Review of a minibinder against a Streptomyces peptidoglycan binding-like protein

The target is a peptidoglycan binding-like domain-containing protein from Streptomyces, or possibly one domain of it.

Target sequence: MTHHHKAATVLAAGLLAATAATGVAATTASAAEPTAPSVSASCSWRTNLGFYCGYDTRNVYSDYGDSGRQVKEIQALLRFRGIGIGPDGIDGRFGKDTRSAVKKFQRSWHLNDDGIVGPNTWTYLRTGV

Starting binder sequence: QDAKEREKYLRKYYSDDEQIRILERNIRYMEAFIKKNPSPDAYEFLYRLQAMLERAKERKKGN

Computed backbone of the complex, before any changes:
């Protein structure tokens, strides 16, 4: 009996917010060669690093109050992992929303949820082990 | 090398059940990623995760 085509045990319960996807701000791109407002930034897999979201290849120890490209990378990795990072998005500022997202990631991966991105948390963000 | 160090870390701080859950989640992430972004390096990492998972399952089952 071969009636099923899906590896249903994988991600069958995808709660895709498909409703809001059509509402992206791409409707008013009026410039001739616009950088269309597409949310196309996805992370790639890099040998000897893990996931890389385009901001920083360094795994800089980061904590509340820090800012910079490494914080943008943390924020992008968190969002890539399905964790909300707050309304300011990938702004490169390690504020309350970023700290809360880090703690949520840490709890989900059974890490100490201190809200600090040290070597171990970086490793889990990059590779998941 | 690095994979052995990561597995040693997992064994030090996580029960076999926790290790299995972590590895299965990571494998699901890597499989979904590879489906859209295949590469030899990503497959190599997936194979390492699968090997770690098998070892954790063996420890839980027989040890």
């Amino acid at each position: 009996m071969t009636h099923h085509h899906k590896a249903a045990t994988v991600l069958a319960a995808g709660l895709l917010a498909a409703t809001a996807a059509t509402g992206v701000a791409a409707t008013t791109a009026s410039a001739a060669e616009p950088t269309a407002p597409s949310v196309s930034a996805s992370c790639s897999w890099r040998t000897n690093l893990g996931f890389y979201c385009g901001y920083d290849t360094r795994n800089v120890y980061s904590d509340y109050g820090d800012s910079g490209r490494q914080v943008k990378e943390i924020q992008a990795l968190l969002r890539f992992r399905g964790i909300g990072i707050g309304p300011d998005g990938i702004d490169g500022r390690f504020g309350k929303d970023t700290r809360s997202a880090v703690k949520k990631f840490q709890r989900s991966w059974h890490l100490n949820d201190d809200g600090i991105v040290g070597p171990n948390t970086w490793t889990y963000l990059r590779t998941g082990v | 090398q690095d994979a052995k160090e990561r597995e040693k870390y997992l064994r030090k701080y996580y029960s076999d059940d926790e290790q299995i859950r972590i590895l299965e989640r990571n494998i699901r992430y890597m499989e979904a990623f590879i489906k859209k972004n295949p590469s030899p390096d990503a497959y190599e990492f997936l194979y390492r995760l699968q090997a770690m998972l098998e070892r954790a399952k063996e420890r839980k089952k027989g040890n």

All structures and binding outcomes here are computed predictions, and none comes from an assay.

1. The first mutant swaps the binder's leucine 10 to arginine. Leu10, in helix 1, only grazes the target's Tyr124. The arginine form is predicted to grip the target far less tightly than the starting design, which remains the running best. No reliable pose emerges. So slight a contact hardly explains the loss, though a charged side chain may fit poorly at this hydrophobic position.

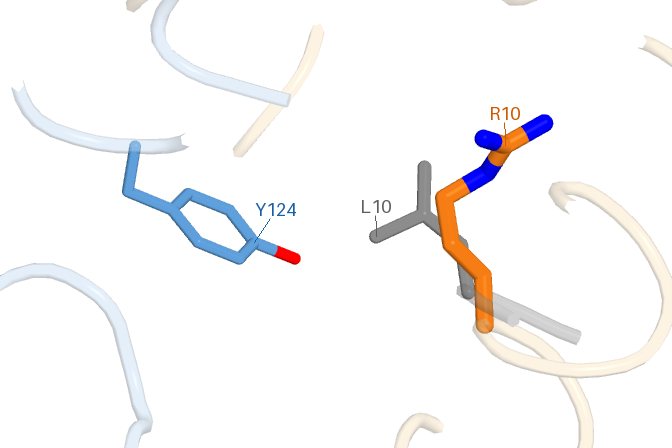
Leucine 10 to arginine, overlaid on the earlier pose near Tyr124, with the old side chain gray, the new one orange and target residues blue. In every panel, a dashed line is a polar contact in that particular model; the description keeps to bonds found in a majority of the models.

2. This mutant swaps tyrosine 14 to asparagine and phenylalanine 45 to methionine. The binder's loop residue Tyr14 hydrogen-bonds to the target backbone at Trp109 and His110 and rests against His110. Its Phe45, in helix 3, lies against the target's Trp45, Thr127 and Val129. The model suggests that the pair leaves affinity much lower than before, and both are dropped. The complex has no dependable pose. Losing aromatic packing probably hurts, but neither swap can be singled out.

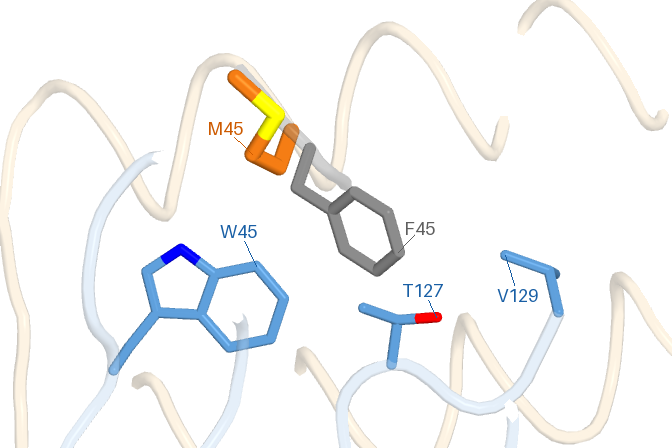
Phenylalanine 45 to methionine, overlaid on the earlier pose with the target's Trp45, Thr127 and Val129.

3. The swap is tyrosine 9 to histidine, in helix 1. Tyr9 touches and hydrogen-bonds to the target's Asn120. Upon this swap, the complex is predicted to form less readily, so tyrosine stays. The model cannot place the mutant with confidence. Histidine may be too short to reach the target from here.

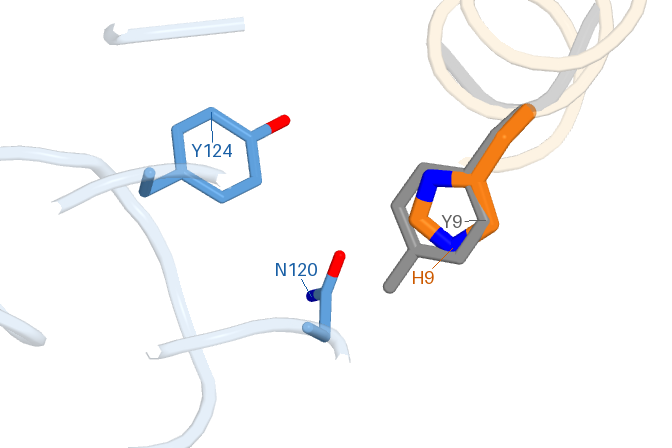
Tyrosine 9 to histidine, overlaid on the earlier pose with the target's Asn120 and Tyr124.

4. Helix 3 takes two swaps, aspartate 41 to glutamine and phenylalanine 45 to threonine. Asp41 sits against the target's Thr47 and hydrogen-bonds to it, while Phe45 covers the target's Trp45, Thr127 and Val129. Edited this way, the binder is expected to bind far less strongly, and neither swap is kept. No trustworthy pose results. Small, polar threonine could leave a hydrophobic patch uncovered, and glutamine could upset the bond to Thr47, but their effects cannot be separated.

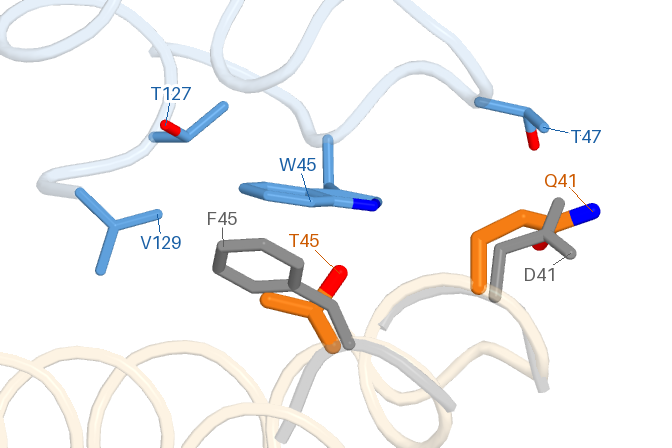
Aspartate 41 to glutamine and phenylalanine 45 to threonine, overlaid on the earlier pose with the target's Trp45, Thr47, Thr127 and Val129.

5. This mutant swaps tyrosine 9 to arginine, replacing the ring that touches and hydrogen-bonds to the target's Asn120. The predicted change in binding is essentially none, and the running best stands. The pose shifts: Arg9 keeps the hydrogen bond without the packing, and the binder's Arg6 gains contact and a hydrogen bond with the target's Thr127. Arginine probably has the reach that histidine lacks, with gains and losses roughly cancelling.

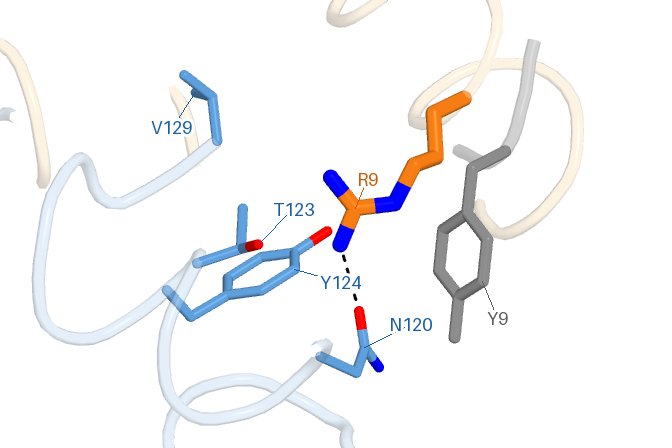
Tyrosine 9 to arginine, with the target's Asn120, Thr123, Tyr124 and Val129.

6. The swap is tyrosine 29 to histidine, in helix 2. Tyr29 hydrogen-bonds to the backbone of the target's Arg81 and leans on its Trp109. Histidine renders the modelled binder less sticky toward the target and is not carried forward. The pose is uncertain. The smaller ring may give up tyrosine's contacts while offering nothing in exchange.

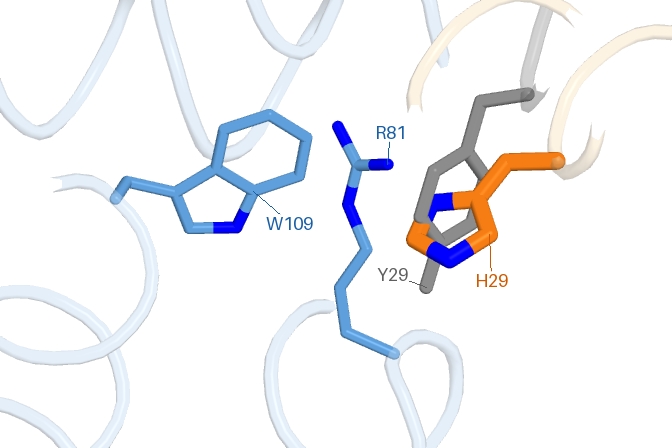
Tyrosine 29 to histidine, with the target's Arg81 and Trp109.

7. This mutant swaps asparagine 26 to histidine. Asn26, in helix 2, nestles against the target's Trp109 and Gly128 and hydrogen-bonds to the backbone of Thr127. The histidine form is predicted to grip the target much less tightly, so asparagine stays. No convincing pose is found. The site likely suits a compact amide, and a ring may both crowd it and miss the backbone bond.

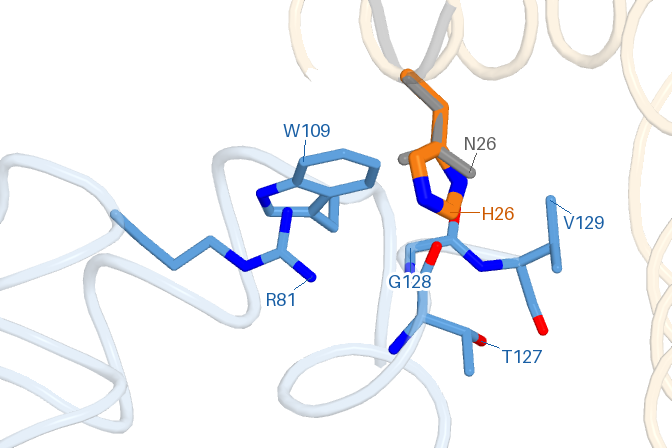
Asparagine 26 to histidine, overlaid on the earlier pose with the target's Arg81, Trp109, Thr127, Gly128 and Val129.

8. The swap is arginine 21 to aspartate, in helix 2, where Arg21 has no lasting contact with the target. The model suggests that this leaves affinity higher than before, and the mutant becomes the running best. Asp21 hydrogen-bonds to the target's His110. A short carboxylate is a good partner for histidine, so the gain plausibly comes from giving an idle position a bond to make.

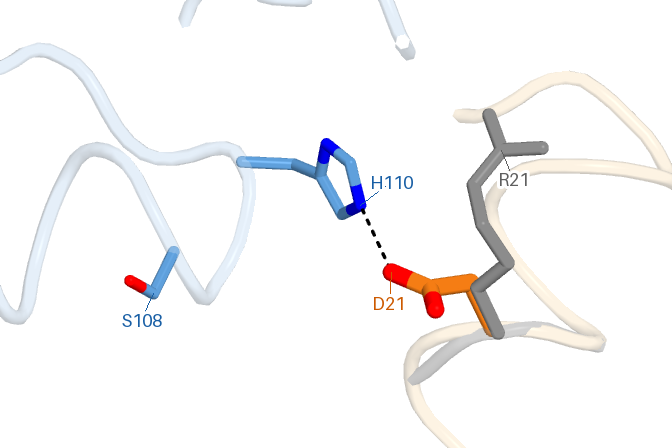
Arginine 21 to aspartate near the target's Ser108 and His110, with the old binder overlaid on the new pose.

9. With Asp21 in place, this mutant swaps serine 39 to threonine. Ser39 lies in a binder loop and makes no consistent contact with the target. Upon this swap, the modelled complex forms less readily, and serine is retained. Thr39 makes no consistent contact either, so the interface does not explain the result. Its branched side chain might strain the loop.

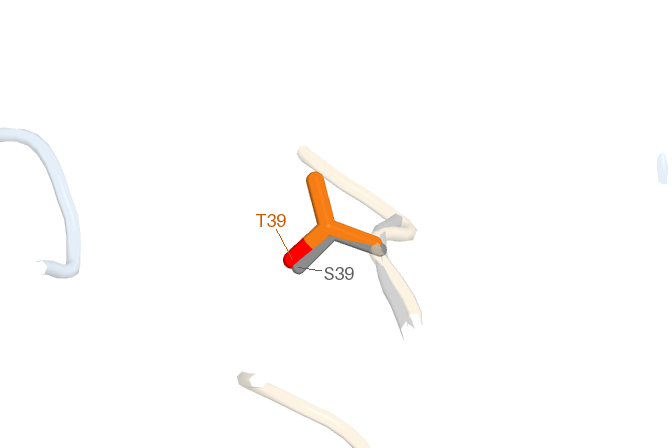
Serine 39 to threonine, with the old binder overlaid on the new pose and no target residue close enough to draw.

10. Two loop residues change, tyrosine 14 to glutamate and serine 15 to leucine. In the running best, Tyr14 rests on the target's His110 and hydrogen-bonds to that residue's backbone and to Tyr124. Ser15 has no regular partner on the target. So edited, the binder is expected to bind far less strongly, and the pair is discarded. There is no reliable pose. Loss of the tyrosine is the likelier cause, although leucine may also disturb the loop.

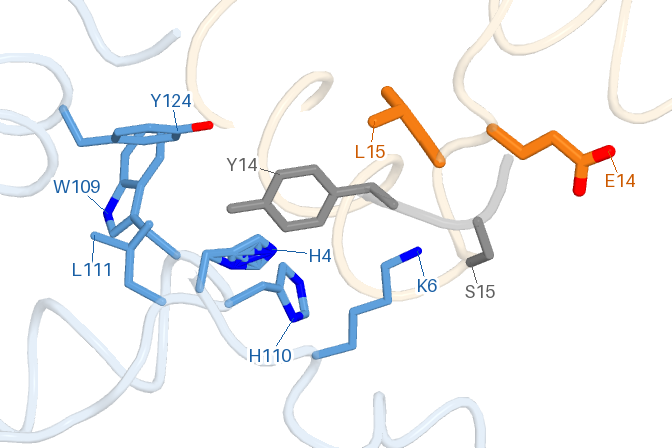
Tyrosine 14 to glutamate and serine 15 to leucine, overlaid on the earlier pose with the target's His4, Lys6, Trp109, His110, Leu111 and Tyr124.

11. This mutant swaps tyrosine 9 to arginine, now alongside Asp21. Here Tyr9 hydrogen-bonds to the target's Asn120. The computed change in binding is negligible, and the running best is unchanged. Arg9 merely brushes the target's Asn120, Thr123 and Val129, while the binder's Arg6 again gains a hydrogen bond to Thr127. The Asn120 bond therefore seems replaceable, perhaps because Arg6 compensates.

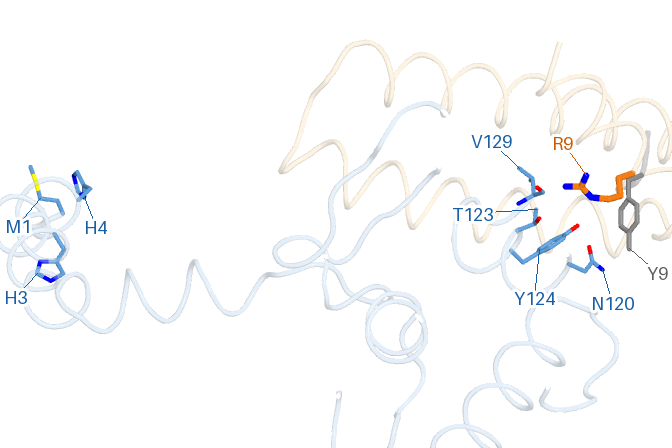
Tyrosine 9 to arginine, with the target's Met1, His3, His4, Asn120, Thr123, Tyr124 and Val129.

12. The swap is phenylalanine 45 to tryptophan, at the binder position that covers the target's Trp45, Thr127 and Val129. It renders the binder less sticky toward the target in the prediction, so phenylalanine stays. The new ring meets the same target residues, but the pose shifts and the binder's Leu10 comes against Val129. The extra bulk may displace the binder from its better fit. With mutants 2 and 4, this hints at a site sized for phenylalanine.

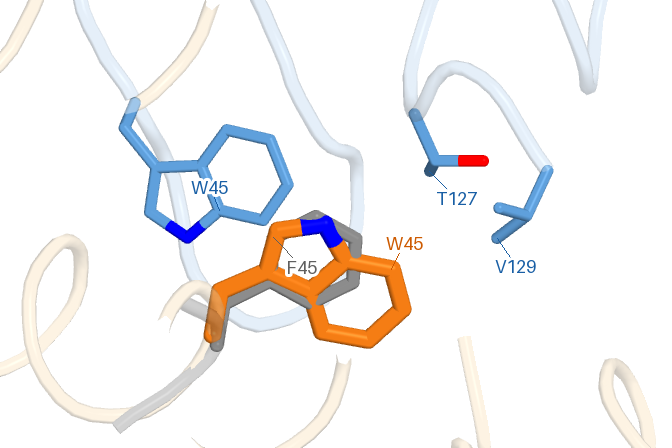
Phenylalanine 45 to tryptophan, with the target's Trp45, Thr127 and Val129.

13. This mutant swaps tyrosine 9 to arginine and glutamate 18 to glutamine. Tyr9 hydrogen-bonds to the target's Asn120, and Glu18, in helix 2, just skims its His110. The doubly swapped form is predicted to grip the target more tightly and becomes the running best. Arg9 now hydrogen-bonds to the target backbone at Val129, and Gln18 still only skims His110. The binder's Arg6 gains the bond to Thr127, while its Tyr14 loses the bond to the His110 backbone. Arg9 alone makes no difference in mutant 11, so the gain presumably needs Gln18, either by itself or in combination. The contacts do not show which.

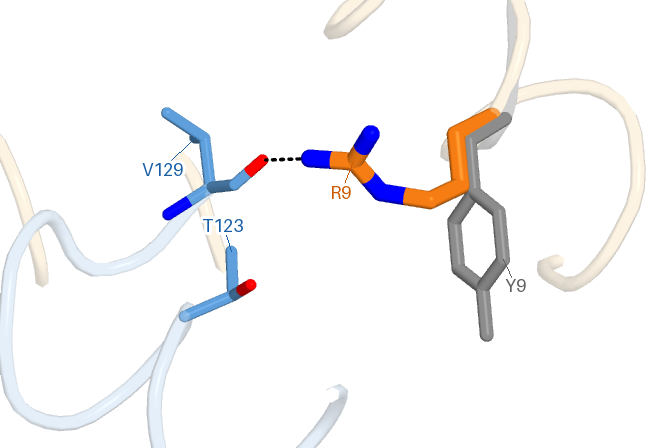
Tyrosine 9 to arginine near the target's Thr123 and Val129, with the old binder overlaid on the new pose.

14. The swap is alanine 42 to serine, in helix 3, where Ala42 sits against the target's Trp45. The model suggests that this leaves affinity about where it was, and the running best keeps alanine. Ser42 makes the same contact. A small side chain seems sufficient here, and the hydroxyl finds no new partner on the target.

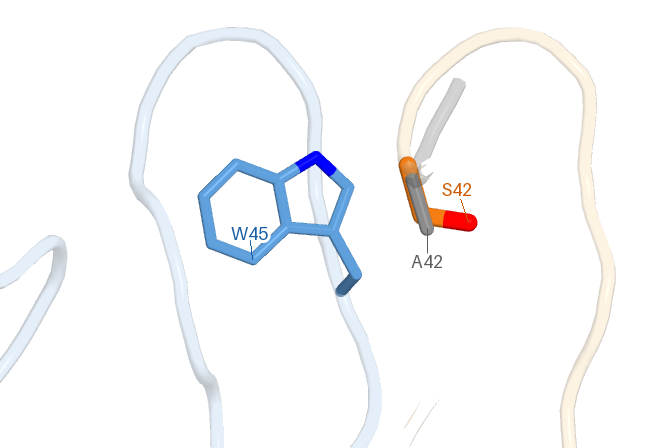
Alanine 42 to serine, with the target's Trp45.

15. This mutant swaps tyrosine 14 to aspartate. In the running best, the Tyr14 ring lies against the target's His110 and Tyr124. Upon this swap, the complex is predicted to form far less readily, and tyrosine stays. The model settles on no clear pose. This swap isolates position 14 and agrees with mutants 2 and 10: smaller polar side chains apparently cannot replace the ring's packing.

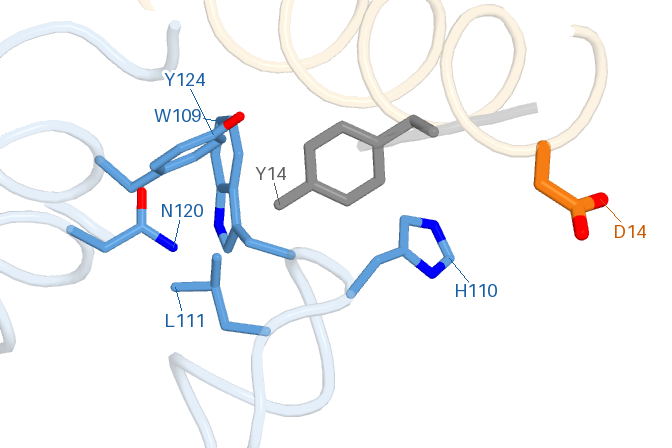
Tyrosine 14 to aspartate, overlaid on the earlier pose with the target's Trp109, His110, Leu111, Asn120 and Tyr124.

16. The swap is tyrosine 29 to aspartate. Tyr29 lies against the target's Arg81 and Trp109 and hydrogen-bonds to the Arg81 backbone. With this swap, the binder is expected to bind far more strongly, and the mutant becomes the running best. Asp29 forms a salt bridge with Arg81 and touches the target's Phe80. Elsewhere in the binder, Asn26 gains a hydrogen bond to Arg81, Arg25 settles against Ser108, and Tyr14 recovers its bond to the His110 backbone. Charge pairing is the likely reason, which would also explain why histidine, smaller than tyrosine but not acidic, fares poorly here.

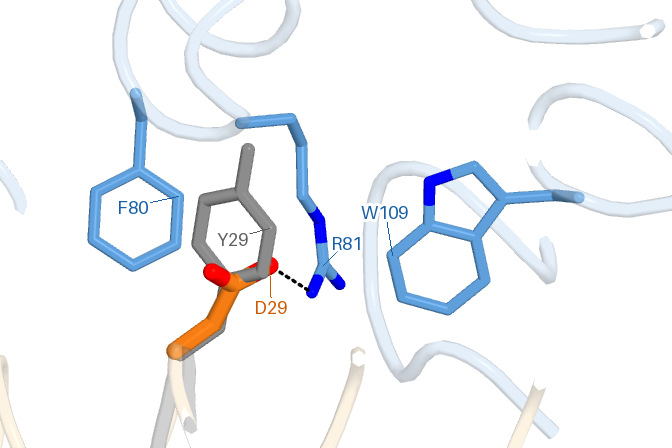
Tyrosine 29 to aspartate near the target's Phe80, Arg81 and Trp109, with the old binder overlaid on the new pose.

Mutant 16 is the best design overall, carrying Arg9, Gln18, Asp21 and Asp29. It is predicted to bind far more strongly than the starting design, and its interface is modelled with confidence.

Final binder sequence: QDAKEREKRLRKYYSDDQQIDILERNIRDMEAFIKKNPSPDAYEFLYRLQAMLERAKERKKGN

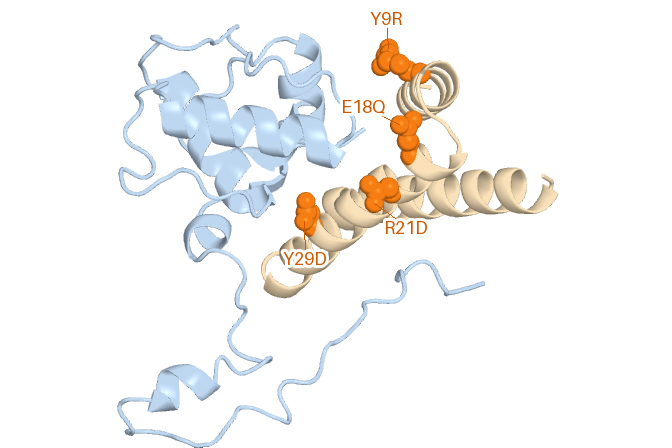
The whole final complex, with the target pale blue, the binder pale orange and the side chains that differ from the start as orange spheres.

The predictions favor a binder that covers the target's hydrophobic surface and offers short acidic side chains to its Arg81 and His110. Aspartate at binder position 29, facing Arg81, gives the largest predicted gain, and aspartate at 21, facing His110, also helps. The model prefers tyrosine at 14 against His110, a compact asparagine at 26 between the target's Arg81, Trp109 and Thr127, and phenylalanine at 45 over the target's Trp45 and Val129. Alanine or serine serves at 42. Arginine at 9 and glutamine at 18 are favored as a pair, although Arg9 holds no steady contact in the final complex.

Other contacts carry the modelled interface but are never varied alone. The binder's Met30 and Phe33 cover the target's Trp45 and Phe51, Ile22 and Arg25 lie along its Trp109, and Leu49 meets its Val129. The binder's Arg6 hydrogen-bonds to Thr127 and the Val129 backbone, and its Asp41 to Thr47.

The predictions argue against smaller polar residues at binder position 14, histidine at 9, 26 or 29, threonine at 39, and arginine at 10, where leucine ends up against the target's Val129. At 45 they disfavor tryptophan and, less certainly, methionine and threonine.